Target, a tetratricopeptide repeat-containing protein from Megamonas: MFSFLKNLFGTNNNENSDNENIKKTIDTESLEKEFIQLKEQLSTSNDNNIIEILNKLGEVCTNLNKIDDAISYYEQSLKKQPTLGKASTDLLKLYNIKRKEASLAKDDNLIQFYLEKIDNLMKLNKETMKKSITY

Starting nanobody, with both chains numbered sequentially: DVQLVESGGGLVQAGGSLRLSCAASGFALSLYDMYWGRQAPGKGREWVSGIIVSTGSIYYADSVKGRFTISRDNAKNTLYLQMNNLKPEDTALYYCARERNPFEDDYYWGQGTQVTVSS

Predicted structure:
């Protein structure tokens, strides 16, 4: 369940102090609490804050190893406000994680699915770059 | 190549039932958000029902809730719309659609199948 977080935080090893294991357990609980708070904020937000909330949800879900949820939040964010920033970069990384997993599983349909996702994001990034250059 | 072929339409009396099919090819139907839409004579297109893969959620338009049921058979790569208690206002060209680009309202559409409900 938290294998991505374990790799990201390096908590699987008894060679390190118990304090690091305790901190990473607390970080997971803190992230789950933050996720709940962000979901509540999303249901009550106005237009000005919704992009920031969606990007935070994508980030929190990534750190919780909820990759499919993270993808969904980043997609919603970029649909509302295309950008060449962190949301786009993170989403591309997430798509490639899923594509590589599909490749290892030799799941041709799923490989095609995530290649289409990547192509669509690259098209969005190209159009976003054009708009930033023209003014 | 992505193809969507609808079938199962026809003429039916009010109160009757029909089951529409949408045979998909060129992609695995289970991976994509899928929808049924309709267009009545002289009106614009409207969404009828949909399956959102990421959440498992199913949507129905208010006008068809309790009467229509969307389903799919992944082994046959086919989407279905069971239509019960049909009304004359359900008369329309019915078509299925697949999400194409999540950043836009962009879809692949089938050719459609005609449903005509007589009073």
């Amino acid at each position: 369940m938290f294998s991505f977080l374990k790799n990201l935080f390096g908590t699987n090893n008894n060679e390190n102090s118990d304090n690091e294991n305790i901190k990473k357990t607390i970080d997971t609980e803190s992230l789950e609490k933050e996720f709940i708070q962000l979901k509540e904020q999303l249901s009550t937000s106005n237009d000005n804050n919704i992009i920031e909330i969606l990007n935070k949800l994508g980030e929190v879900c990534t750190n919780l190893n909820k990759i499919d949820d993270a993808i969904s939040y980043y997609e919603q964010s970029l649909k509302k406000q295309p950008t060449l920033g962190k949301a786009s970069t993170d989403l591309l990384k997430l798509y490639n994680i899923k594509r590589k997993e599909a490749s290892l599983a030799k799941d041709d349909n799923l490989i095609q699915f995530y290649l289409e996702k990547i192509d669509n994001l690259m098209k969005l990034n190209k159009e976003t770059m054009k708009k930033s250059i023209t003014y | 190549d992505v193809q969507l072929v609808e079938s199962g339409g026809g003429l039916v009396q009010a109160g009757g039932s029909l089951r529409l099919s949408c045979a998909a090819s060129g992609f695995a139907l289970s991976l994509y958000d899928m929808y049924w839409g309709r267009q009545a004579p002289g009106k614009g297109r409207e969404w009828v029902s949909g399956i959102i893969v990421s959440t498992g959620s199913i949507y129905y338009a208010d006008s068809v809730k309790g009467r229509f049921t969307i389903s799919r058979d992944n082994a046959k790569n086919t989407l279905y719309l069971q239509m019960n208690n049909l009304k004359p206002e359900d008369t329309a060209l019915y078509y299925c659609a697949r999400e194409r680009n999540p950043f836009e309202d962009d879809y692949y559409w089938g050719q459609g199948t005609q449903v005509t409900v007589s009073s």

All structures and binding outcomes here are computed predictions, not measurements.

## Step 1: Y32E

The starting nanobody is the best design so far. Its CDR1 residue Y32 rests against target F113 and E116 and hydrogen-bonds to E116. Which way do you predict Y32E shifts affinity?

Result: Downward; predicted affinity drops sharply, and no reliable pose emerges. Glutamate probably sacrifices ring packing while repelling target E116.

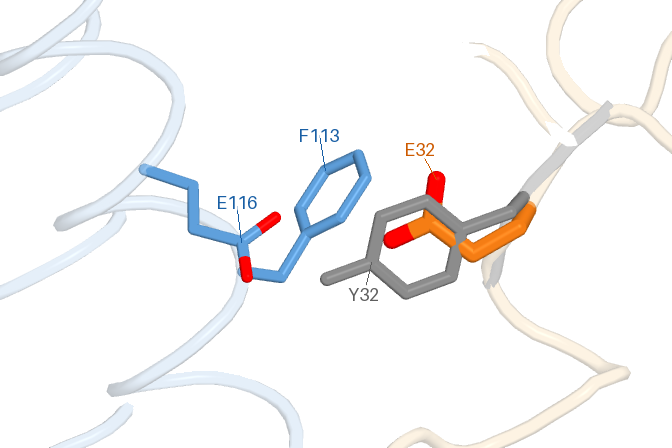
Y32E overlaid on the earlier pose near target F113 and E116, with the old side chain gray, the new one orange and target residues blue. These views use one predicted model apiece and draw its polar contacts as dashes; the text counts only contacts that most of the models share.

## Step 2: F103V

In CDR3, binder F103 nestles among target E75, L78, K79, N120, L121 and L124. What verdict would you give F103V for predicted binding?

Result: Unfavourable; computed binding falls steeply, leaving the pose uncertain. Valine is likely too small to fill this leucine-rich site.

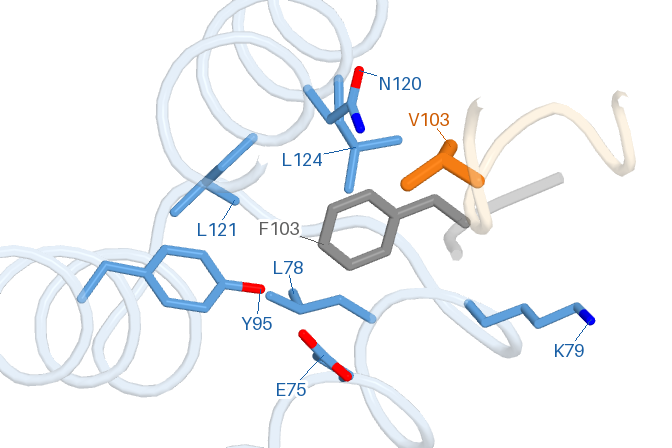
F103V overlaid on the earlier pose, near target L78, L121 and L124.

## Step 3: N101Q+F103M

Binder N101 lies against target N120, which binder F103 also touches. Is N101Q+F103M a weaker or stronger predicted partner?

Result: Much weaker, the prediction suggests, with no dependable pose. Flexible methionine may replace a flat ring poorly, but neither edit is tested alone.

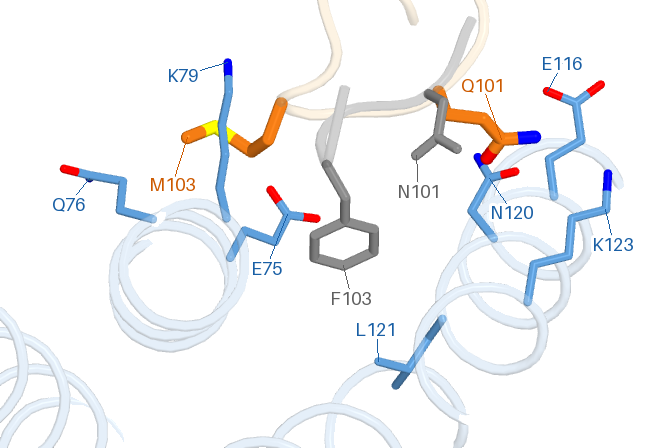
N101Q+F103M overlaid on the earlier pose, near target K79, N120 and L121.

## Step 4: Y32F

Binder Y32 offers packing against target F113 and E116, plus a hydrogen bond to E116. Which way do you predict Y32F, which removes its hydroxyl, shifts affinity?

Result: Downward; predicted affinity drops, and the pose is uncertain. The loss is smaller than with glutamate, suggesting that both ring and hydroxyl contribute.

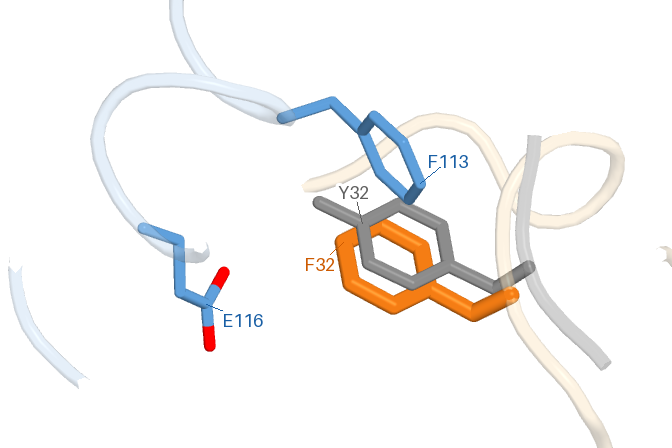
Y32F beside target F113 and E116.

## Step 5: P102Y

Binder P102, in CDR3, only grazes target K79 and N120. What is your verdict on P102Y for predicted binding?

Result: Favourable; computed binding rises greatly, and this becomes the best design so far. Y102 lies against target E75 and K79 and gains a backbone hydrogen bond to K79. Its ring probably covers helix surface that proline leaves bare.

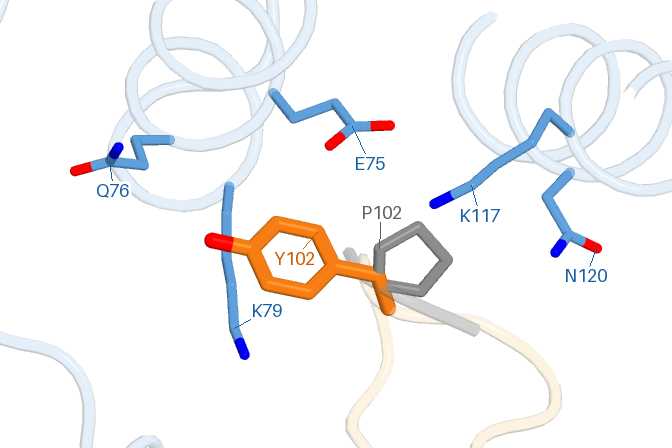
P102Y near target E75, Q76, K79 and N120.

## Step 6: L31V+Y107W

Binder L31, in CDR1, contacts target N109, L110 and F113, while Y107, in CDR3, has no consistent target contact. Would you expect L31V+Y107W to be a weaker or stronger partner?

Result: Far weaker, by prediction, and without a trustworthy pose. Shortening L31 may loosen hydrophobic packing, though the bulkier tryptophan could also be responsible.

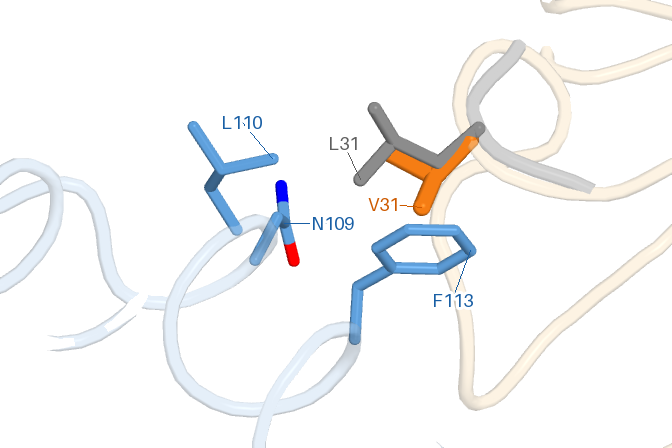
L31V overlaid on the earlier pose, near target N109, L110 and F113.

## Step 7: D105N+D106E

In CDR3, binder D105 forms a salt bridge with target K79, while binder D106 makes no lasting target contact. In which direction does D105N+D106E move predicted affinity?

Result: Upward; modelled affinity rises, and both edits carry forward. N105 hydrogen-bonds to target K79, while E106 has no steady partner. These contacts do not explain the gain, and neither edit can take sole credit.

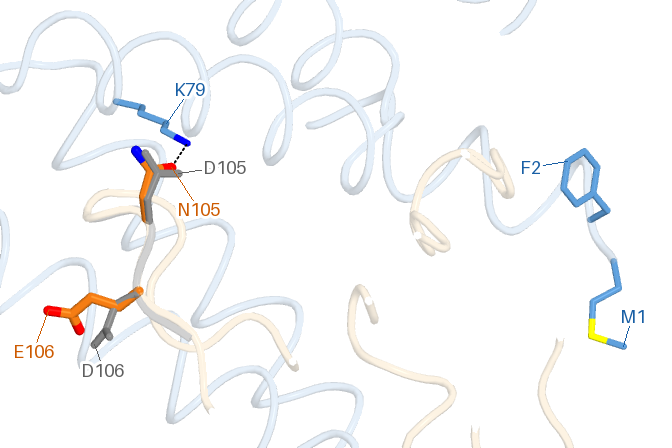
D105N+D106E with target M1, F2 and K79.

## Step 8: R100Q+F103H

In CDR3, binder R100 has a backbone hydrogen bond to target N120, and binder F103 occupies the leucine-rich site. How would you judge R100Q+F103H for predicted binding?

Result: Unfavourable; computed binding goes far down, with no convincing pose. Polar histidine may suit the leucines poorly, although R100Q could contribute.

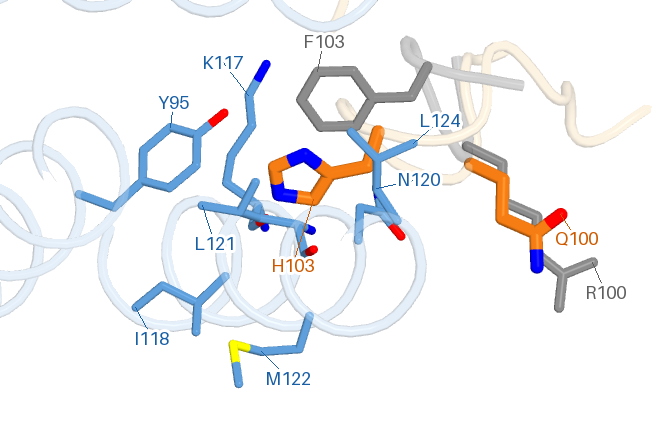
R100Q+F103H overlaid on the earlier pose, near target N120, L121 and L124.

## Step 9: Y102L

Binder Y102 now touches target E75, Q76 and K79, with a backbone hydrogen bond to K79. Is Y102L a weaker or stronger predicted partner?

Result: Much weaker, as modelled. Leucine still meets target E75 and K79 but loses Q76 and the hydrogen bond, suggesting that hydrophobic bulk alone is insufficient.

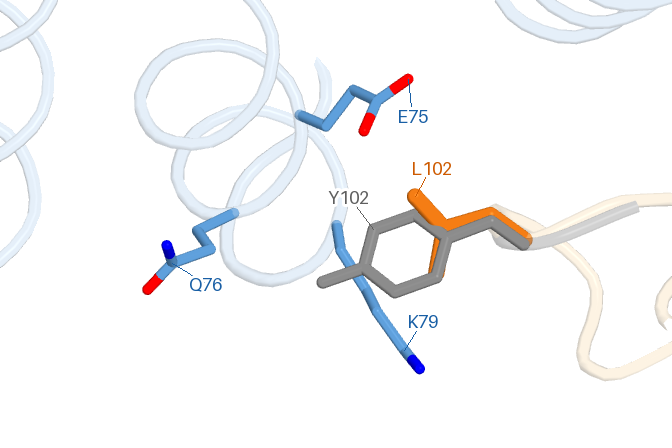
Y102L beside target E75, Q76 and K79.

## Step 10: R100K

Binder R100 meets target N120 through a backbone hydrogen bond. Which way do you predict R100K shifts affinity?

Result: Neither way; predicted affinity is about unchanged, and R100 stays. Lysine keeps both the bond and the positive charge, which probably explains the tolerance.

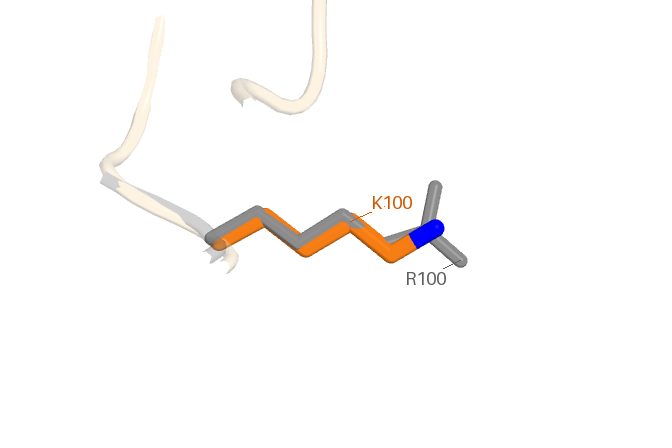
R100K, with no target residue close enough to draw.

## Step 11: Y102P

Binder Y102 covers target E75, Q76 and K79. What verdict would you give Y102P for predicted binding?

Result: Unfavourable; computed binding falls heavily. Proline merely brushes target K79 and N120, and the backbone hydrogen bond disappears. As in step 9, tyrosine's broad ring seems to matter.

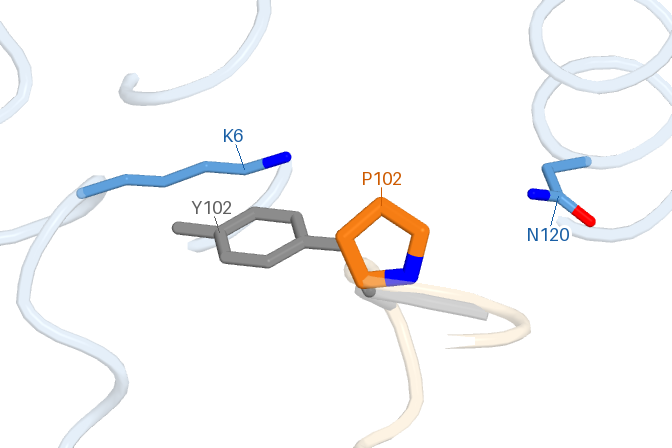
Y102P near target K6 and N120, with the old binder overlaid on the new pose.

## Step 12: E104Y

Binder E104, in CDR3, scarcely reaches target L124. Would you expect E104Y to be a weaker or stronger partner?

Result: Stronger, by prediction, and it becomes the best design so far. Y104 settles against target K123 and L124. An uncharged side chain probably suits the leucine and the lysine's hydrocarbon stem better than glutamate does.

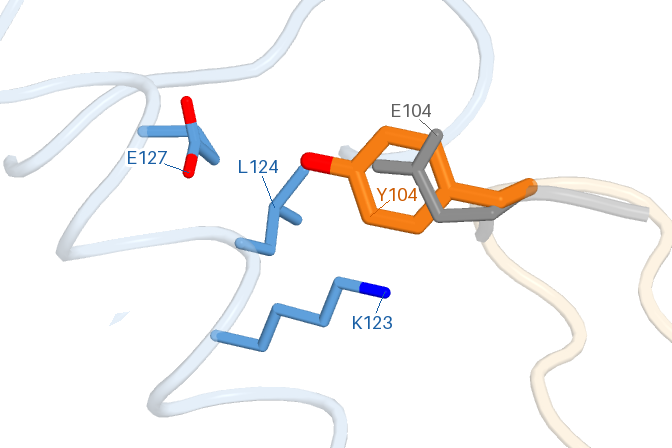
E104Y beside target K123, L124 and E127.

## Step 13: Y104M

Binder Y104 leans on target K123 and L124. In which direction does Y104M move predicted affinity?

Result: Neither; modelled affinity holds about level, and Y104 stays. Methionine keeps both contacts and also reaches target E127, so a ring appears unnecessary here.

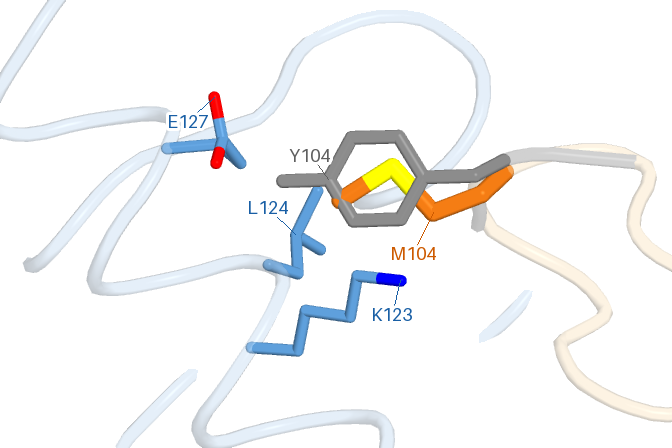
Y104M near target K123, L124 and E127, with the old binder overlaid on the new pose.

## Step 14: Y104L

Leucine now replaces the same binder tyrosine that touches target K123 and L124. How would you judge Y104L for predicted binding?

Result: Neutral; computed binding is essentially flat, and Y104 remains. Leucine contacts only target K123, suggesting that uncharged bulk matters more than exact shape.

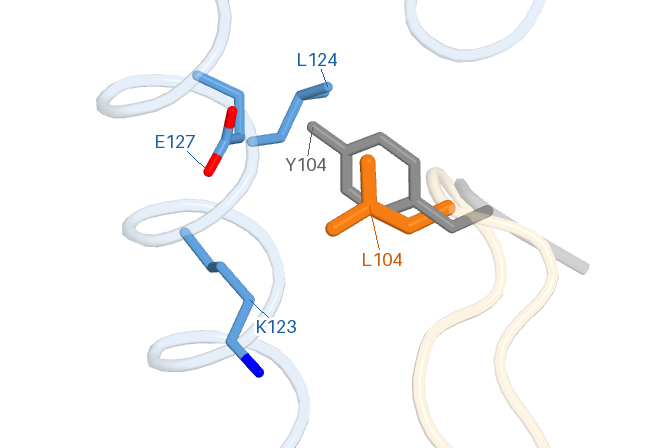
Y104L beside target K123, L124 and E127.

## Step 15: Y102P+E106D

Binder Y102 contacts target E75, Q76 and K79, and binder E106 now forms a salt bridge with target K123. Is Y102P+E106D a weaker or stronger predicted partner?

Result: Far weaker, as modelled. P102 only skims target K79 and N120, D106 lacks the salt bridge, and binder F103 loses contact with target E75. Proline alone is very costly in step 11, so the share due to E106D is unclear.

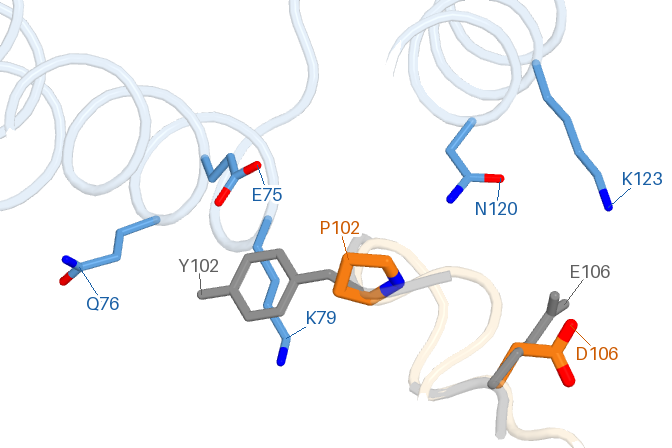
Y102P+E106D near target E75, K79, N120 and K123.

## Step 16: N105S

Binder N105 hydrogen-bonds to target K79. Which way do you predict N105S shifts affinity?

Result: Neither way; predicted affinity hardly moves, and N105 stays. Serine also hydrogen-bonds to K79, so a small polar side chain seems sufficient.

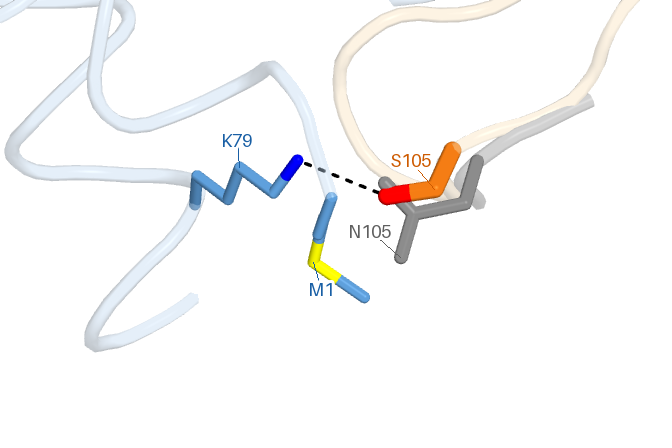
N105S near target M1 and K79, with the old binder overlaid on the new pose.

## What the predictions favour

The best design overall, from step 12, carries P102Y+E104Y+D105N+D106E. It has a confidently modelled interface and is predicted to bind far better than the start.

Its sequence: DVQLVESGGGLVQAGGSLRLSCAASGFALSLYDMYWGRQAPGKGREWVSGIIVSTGSIYYADSVKGRFTISRDNAKNTLYLQMNNLKPEDTALYYCARERNYFYNEYYWGQGTQVTVSS

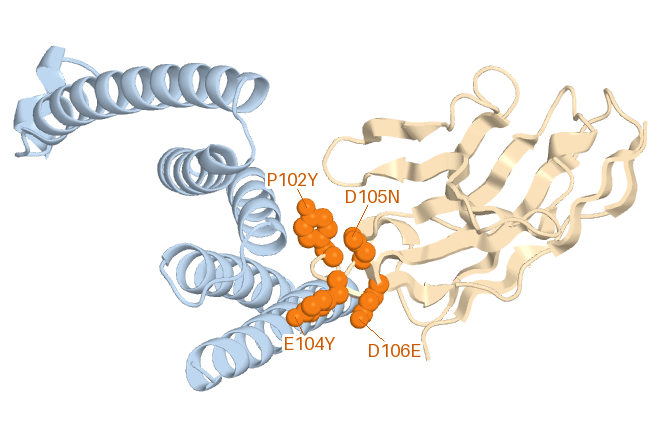
The whole final complex, with the target pale blue, the binder pale orange and side chains that differ from the start as orange spheres.

Along the target's helices, the predictions favour two aromatic residues in binder CDR3: F103 among target L78, L121 and L124, and Y102 against target E75, Q76 and K79. Binder position 104 prefers uncharged bulk, whether tyrosine, methionine or leucine. Position 105 accepts asparagine or serine to bond with target K79, and position 100 accepts arginine or lysine. Binder E106 can reach target K123, though its separate value is untested.

In CDR1, the predictions favour tyrosine at 32, hydroxyl included, facing target F113 and E116, and probably leucine at 31. Binder R98, never varied, also forms a salt bridge with target E116.

They argue against glutamate or phenylalanine at binder position 32, proline or leucine at 102, and valine at 103. Methionine or histidine at 103 and valine at 31 also look risky, although each is tried only alongside another edit.